# Fitting a nanobody to a GST N-terminal domain

How does a binder cover a surface that is part grease and part charge? This site, on a GST N-terminal domain-containing protein from Actinomycetota, mixes aromatic and aliphatic side chains with charged ones and exposed backbone. Burying the nonpolar parts is generally favorable, but polar groups that lose their water need new partners.

Target sequence: MPKVVLYHAQGCHLCEKARAVLLETGQPFDEVDIAGDPQLEAAYREWLPVVEIDGERAFVYFVDPAAFRRKIAAQS

Starting nanobody: EVQLVESGGGLVQPGRSLTLSCAASGFPVKNNPNGWYRQAPGKQRELVAAIRGRRTLYADSVKGRFTISRDNAKNSIYLQMNSLRPEDTALYYCAAIDRYRGEIYWGQGTQVTVSS

The two are predicted to dock like this:
């Protein structure tokens, strides 16, 4: 099972849209709120939302549902 | 109304360079994230490069070969593409991100074809 992580923060409208896409696909994913963690803030704040699959950056700002499903299928 | 118009695409040989341009109107580029995405035939749209302020981010497949930049006075975003390869063949889209409204604005795309 590929490991999917959504990095997000409160008040991020694009993060809400990305979450909705991931939920619609039915693929399990973890959510990580970056607020207050200096390392997460430095790595992700400017690029939110960020979706990683198996630890690799897969999507920034925009999650295309078809692209996501294809990447998940390829990761088996 | 927000409009993004890409230009600079074309047919080039492998190893050559192209510069893509994106002229934006109705939305300032200087205070917002902007990016270039591409879609190859039969594939899905993928991020190529993003810029926000002085910070940039690149897809691993283009690092060291492509450079994103911005001209705030011309309200324009650029992608310098060096050492082009056949696998860079795609329709390239400019994107402007309105974080406050949660909207992404897309251009119509400019075709880049890298072939002998």
């Amino acid at each position: 099972m590929p490991k999917v992580v959504l990095y997000h923060a409160q008040g991020c409208h694009l993060c809400e849209k990305a979450r909705a896409v991931l939920l619609e696909t039915g693929q399990p994913f973890d959510e990580v709120d970056i607020a207050g963690d200096p390392q997460l803030e430095a790595a992700y704040r400017e690029w939110l939302p960020v979706v990683e699959i198996d630890g690799e950056r897969a999507f920034v700002y925009f999650v295309d549902p078809a692209a996501f499903r294809r990447k998940i299928a390829a990761q088996s | 109304e927000v409009q993004l118009v890409e230009s600079g695409g074309g047919l080039v040989q492998p190893g050559r360079s192209l510069t893509l341009s994106c002229a934006a109107s109705g939305f300032p580029v200087k205070n917002n994230p902007n990016g270039w995405y591409r879609q190859a035939p039969g594939k899905q749209r993928e991020l190529v490069a993003a810029i926000r302020g002085r910070r940039t981010l690149y897809a691993d497949s283009v690092k060291g070969r492509f450079t994103i930049s911005r001209d705030n006075a011309k309200n324009s975003i650029y992608l310098q593409m060096n050492s082009l390869r056949p696998e860079d063949t795609a329709l390239y889209y400019c994107a402007a991100i309105d974080r406050y409204r949660g909207e992404i604005y897309w251009g119509q795309g400019t075709q880049v074809t890298v072939s002998s």

Nothing here is measured: every structure and outcome is a prediction. Residues are numbered sequentially along each chain, without an antibody numbering scheme. Each mutant is compared with the working design, the best one up to that point.

## A59W

Problem: Binder A59, in CDR2, only grazes target R57. Does tryptophan improve predicted binding?

Solution: Yes, predicted binding improves, and A59W joins the working design. W59 lies against target R57, A58 and V60, while binder R99 gains a hydrogen bond to the target's R45 backbone. The broad ring probably covers strand surface that alanine cannot reach.

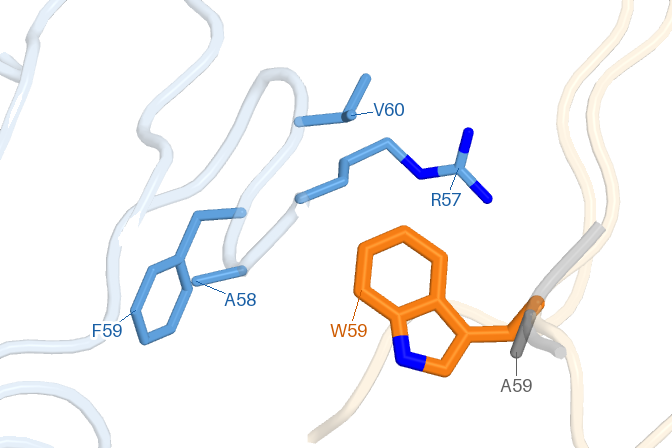
A59W beside target R57, A58, F59 and V60, with the old side chain gray, the new one orange and target residues blue. Each close-up shows one of several predicted models, with close polar atoms joined by dashes; the text goes by what most predictions agree on, which may be fewer bonds.

## Y58H

Problem: Binder Y58, in CDR2, hydrogen-bonds through its backbone to target R57. Is there any benefit from histidine?

Solution: No predicted benefit and no harm, so Y58 stays. H58 has no lasting target contact, which suggests that this hydrogen bond is dispensable.

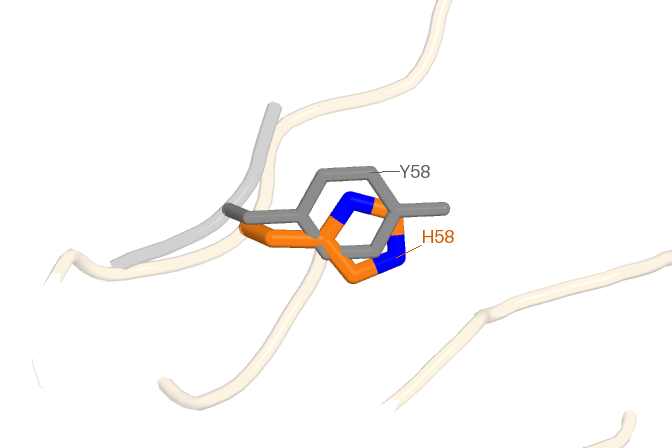
Y58H, with no target residue near enough to draw.

## R101S

Problem: Binder R101, in CDR3, brushes target H13. Is serine a gain, a loss or neutral?

Solution: A large predicted loss. S101 still brushes H13, and binder I97 picks up target L14, but binder R55 and R99 lose their hydrogen bonds to the target backbone at A42 and R45. The arginine may matter indirectly, through loop shape or charge.

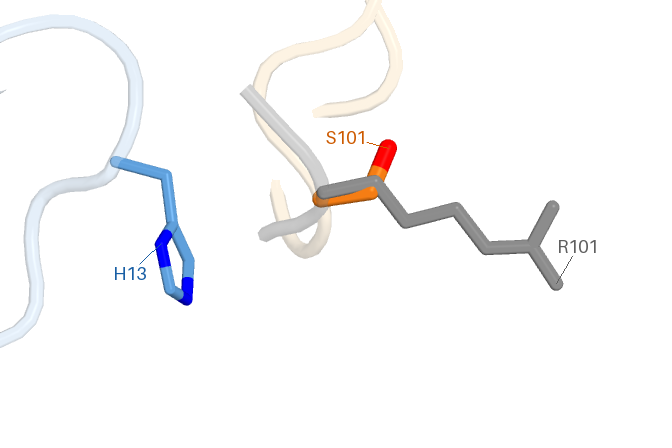
R101S beside target H13.

## P33L

Problem: Binder P33, in CDR1, rests against target Y61. Is the leucine mutant predicted to bind better?

Solution: No, predicted binding declines. L33 still meets Y61, but other contacts shift: binder L47 gains target Y61, and binder W59 replaces A50 against target W47. Binder Y37 stops packing against target F62, and binder R55 loses its bond to target A42. Proline's compact, rigid ring may help seat the nanobody.

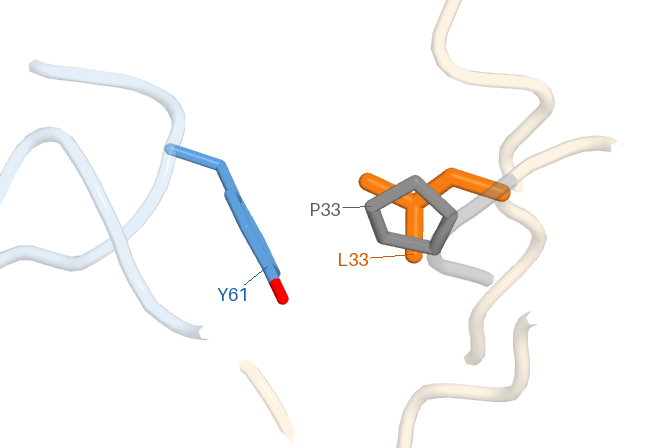
P33L beside target Y61.

## L57Y

Problem: Binder L57, in CDR2, sits against target W47 and R57. Does tyrosine bring any benefit?

Solution: None; it is a predicted liability. Y57 keeps both partners and adds target V60, while binder W59 loses V60. The two aromatic rings may be competing for one patch.

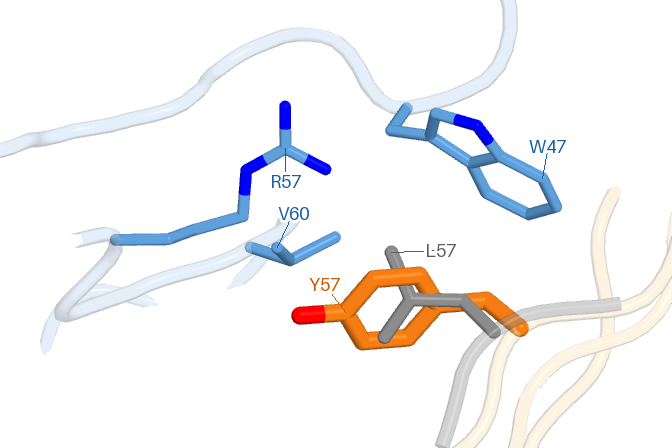
L57Y with target W47, R57 and V60.

## N32Y

Problem: Binder N32, in CDR1, makes no stable target contact. Does tyrosine count as a gain, a loss or neutral?

Solution: A predicted gain, and N32Y is carried forward. Y32 has no stable contact either, but binder R99 now forms backbone-to-backbone hydrogen bonds with target H13 and L14 and leans on L14. The tyrosine may help position CDR3.

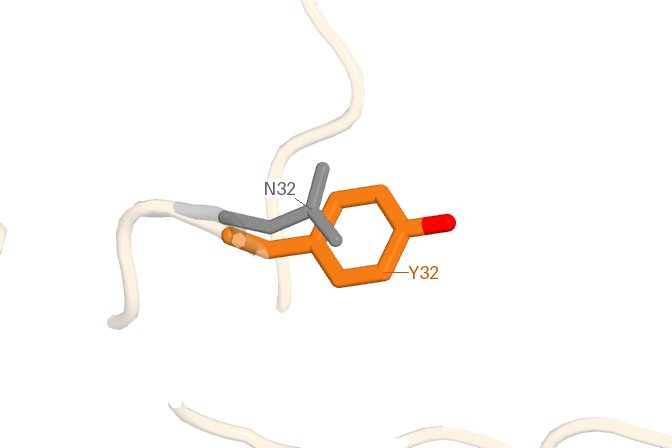
N32Y, with no target residue within drawing range.

## W59A

Problem: Binder W59 now spans target R57, A58, F59 and V60. Does returning to alanine improve predicted binding?

Solution: No, it declines. A59 has no steady hold on the target, and a new contact between binder R55 and target E46 apparently cannot make up for the uncovered strand.

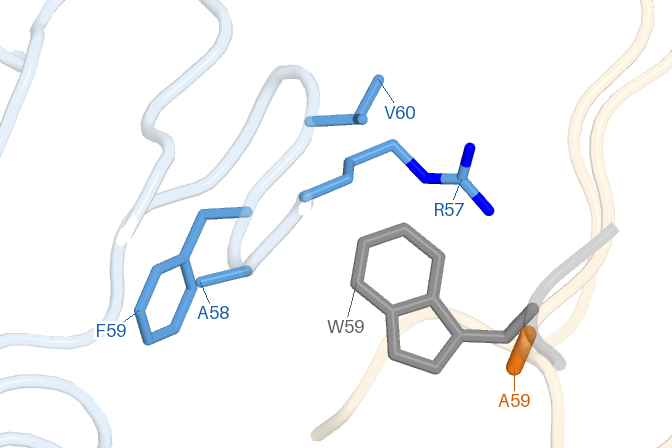
W59A with target R57, A58, F59 and V60.

## I104L

Problem: Binder I104, in CDR3, nestles against target L14 and F62. Any benefit from its isomer, leucine?

Solution: None; the predicted penalty is large. L104 keeps F62 but loses L14. Packing also disappears between binder Y37, Q44 and W59 and target F62, D64 and F59, respectively. With size unchanged, the likely cause is where the side chain branches.

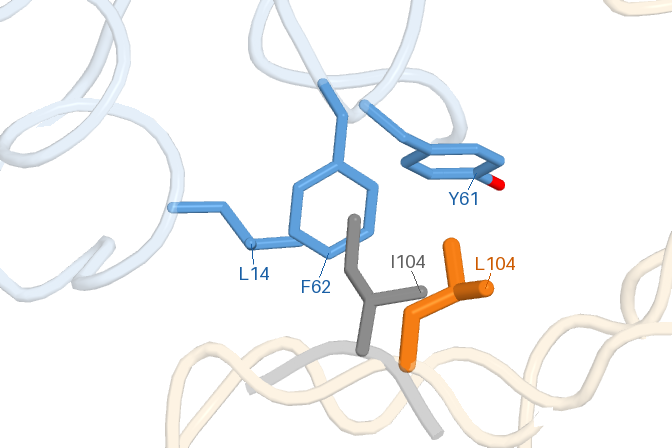
I104L among target L14, Y61 and F62.

## R99L

Problem: Binder R99, in CDR3, pairs its backbone with target H13 and L14, lies against L14 and Y61, and hydrogen-bonds to the backbone of R45 and E46. Is leucine a gain, a loss or neutral?

Solution: A predicted loss. L99 only skims target H13, L14, L48 and Y61. Binder R52 and R55 add contacts with target E46, while binder Q44 leaves target D64. Leucine lacks arginine's reach and side-chain hydrogen-bond donors, which probably explains the decline.

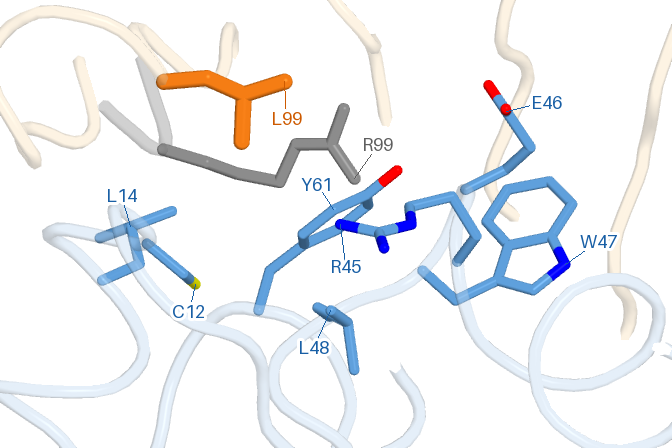
R99L among target C12, L14, R45, E46, W47, L48 and Y61.

## I97W

Problem: Binder I97, in CDR3, presses against target Y61. Is the tryptophan mutant expected to bind better?

Solution: No, predicted binding falls sharply. The mutant cannot be placed reliably on the target, so its contacts are unknown. The ring may simply be too bulky here.

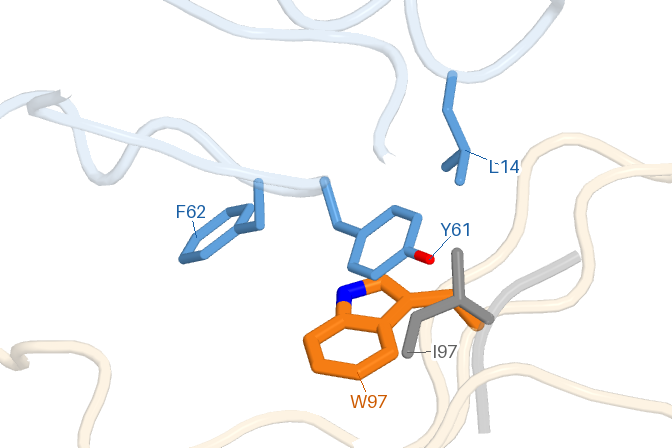
I97W with target L14, Y61 and F62.

## W59D

Problem: Binder W59 covers the target strand from R57 to V60. Does aspartate offer any benefit?

Solution: None; it is a predicted liability. D59 makes no persistent contact, even with the positively charged target R57. As with alanine, lost surface coverage is the likely cost.

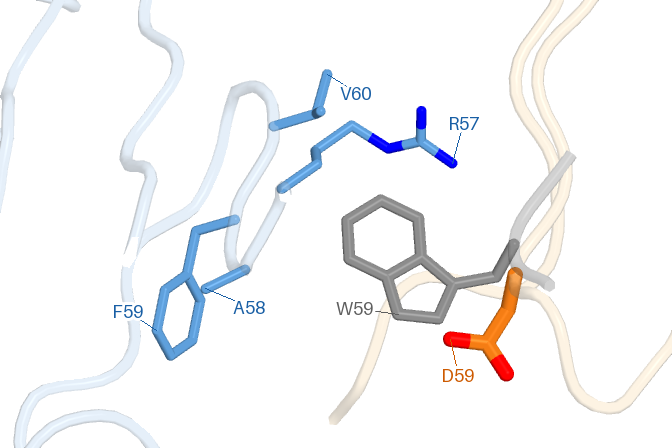
W59D with target R57, A58, F59 and V60.

## G102L

Problem: Binder G102, in CDR3, makes a backbone hydrogen bond to target K17. Is leucine a gain, a loss or neutral?

Solution: A large predicted loss. L102 keeps the bond and adds packing with target H13 and L14, while binder R52 and I97 gain contacts with target E46 and F62. However, binder Y37 loses its bond to target V60 and its packing with F62, and binder Q44 leaves target D64. The added side chain may strain the loop or push the framework out of position.

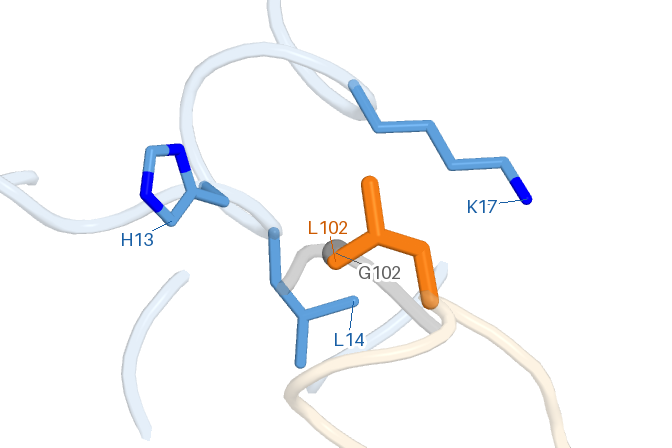
G102L beside target H13, L14 and K17.

## P33T

Problem: Binder P33 lies against target Y61. Does threonine improve predicted binding?

Solution: No, it drops steeply. T33 still touches Y61, so the contacts do not explain the result. Threonine and leucine both give up proline's backbone constraint, a plausible shared cause.

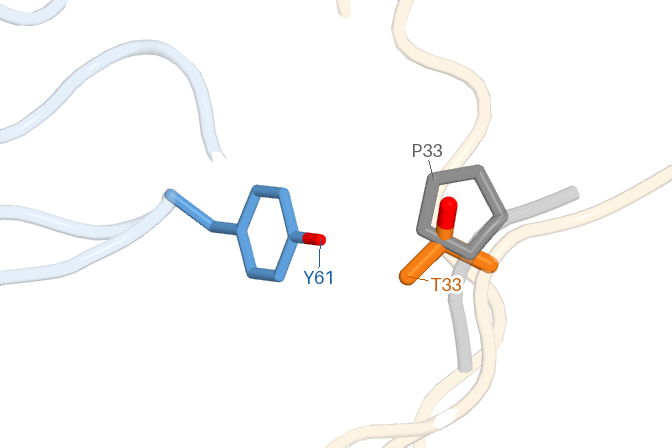
P33T beside target Y61.

## N34M

Problem: Binder N34, in CDR1, has no lasting target contact. Any benefit from methionine?

Solution: Yes, a predicted benefit, and N34M enters the working design. M34 has no lasting contact either, so the interface offers no explanation. Better packing within the nanobody is one possibility.

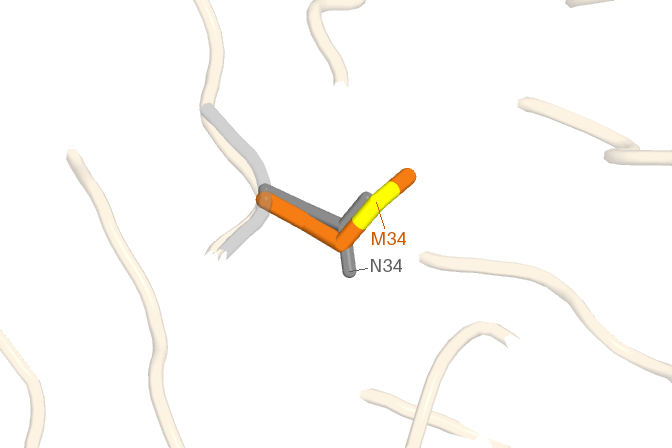
N34M, with no target residue close enough to show.

## Y58W

Problem: Binder Y58 hydrogen-bonds through its backbone to target R57. Is tryptophan a gain, a loss or neutral?

Solution: A predicted loss, although the bond survives. Histidine drops that bond without harm, so it does not account for the ranking. The larger ring may fit poorly among its neighbors.

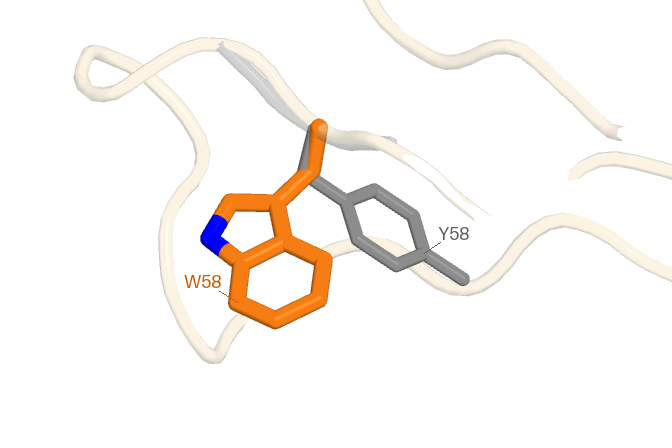
Y58W, with no target residue near enough to draw.

## W59A alongside M34

Problem: With M34 in place, binder W59 still covers target R57, A58, F59 and V60. Does alanine improve predicted binding in this setting?

Solution: No, it declines again. A59 has no stable contact, and although binder L57 reaches target V60, that seems a poor substitute for the ring.

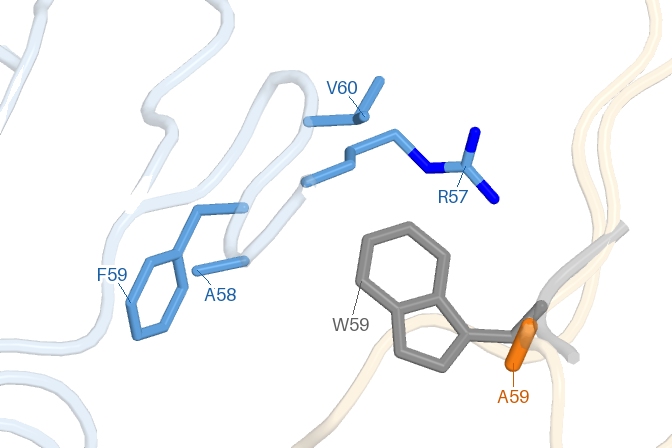
W59A beside target R57, A58, F59 and V60.

## The resulting design

The best design in the series carries the replacements N32Y, N34M and A59W. It ranks far above the start, and its interface is predicted with confidence.

Final sequence: EVQLVESGGGLVQPGRSLTLSCAASGFPVKNYPMGWYRQAPGKQRELVAAIRGRRTLYWDSVKGRFTISRDNAKNSIYLQMNSLRPEDTALYYCAAIDRYRGEIYWGQGTQVTVSS

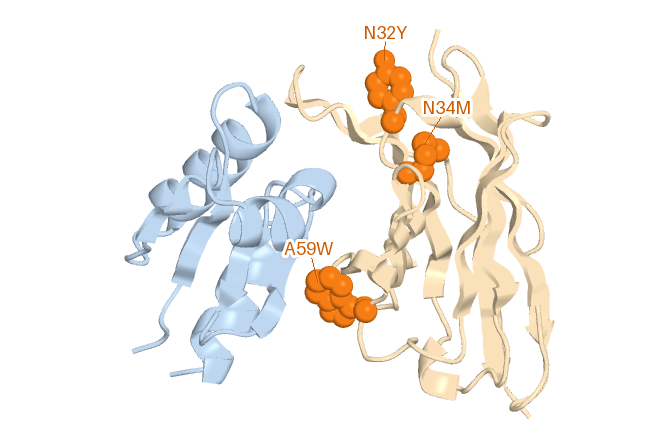
The whole complex, with the target pale blue, the binder pale orange and the side chains from N32Y, N34M and A59W as orange spheres.

## What this target wants

Along the target strand from R57 to V60, the predictions favor a broad aromatic side chain at binder position 59, with leucine at 57 beside it. Around target L14, Y61 and F62, they favor closely fitted nonpolar shapes: binder P33, I97 and I104. Framework Y37 and W106 also cover target F62, though neither is varied here.

For the polar parts, the predictions favor arginine at binder position 99, reaching the target backbone at R45 and E46, with R101 and G102 kept in the same loop. The modelled salt bridges from binder R52 to target E46 and from binder E103 to target K17 are untested by replacement. Tyrosine at binder position 32 and methionine at 34 appear to help indirectly.

The predictions disfavor alanine or aspartate at binder position 59, extra bulk at 57, 58, 97 or 102, altered branching at 104, and giving up P33 or either CDR3 arginine. They also warn against judging a replacement by its own new contacts, since these can come at the expense of contacts elsewhere.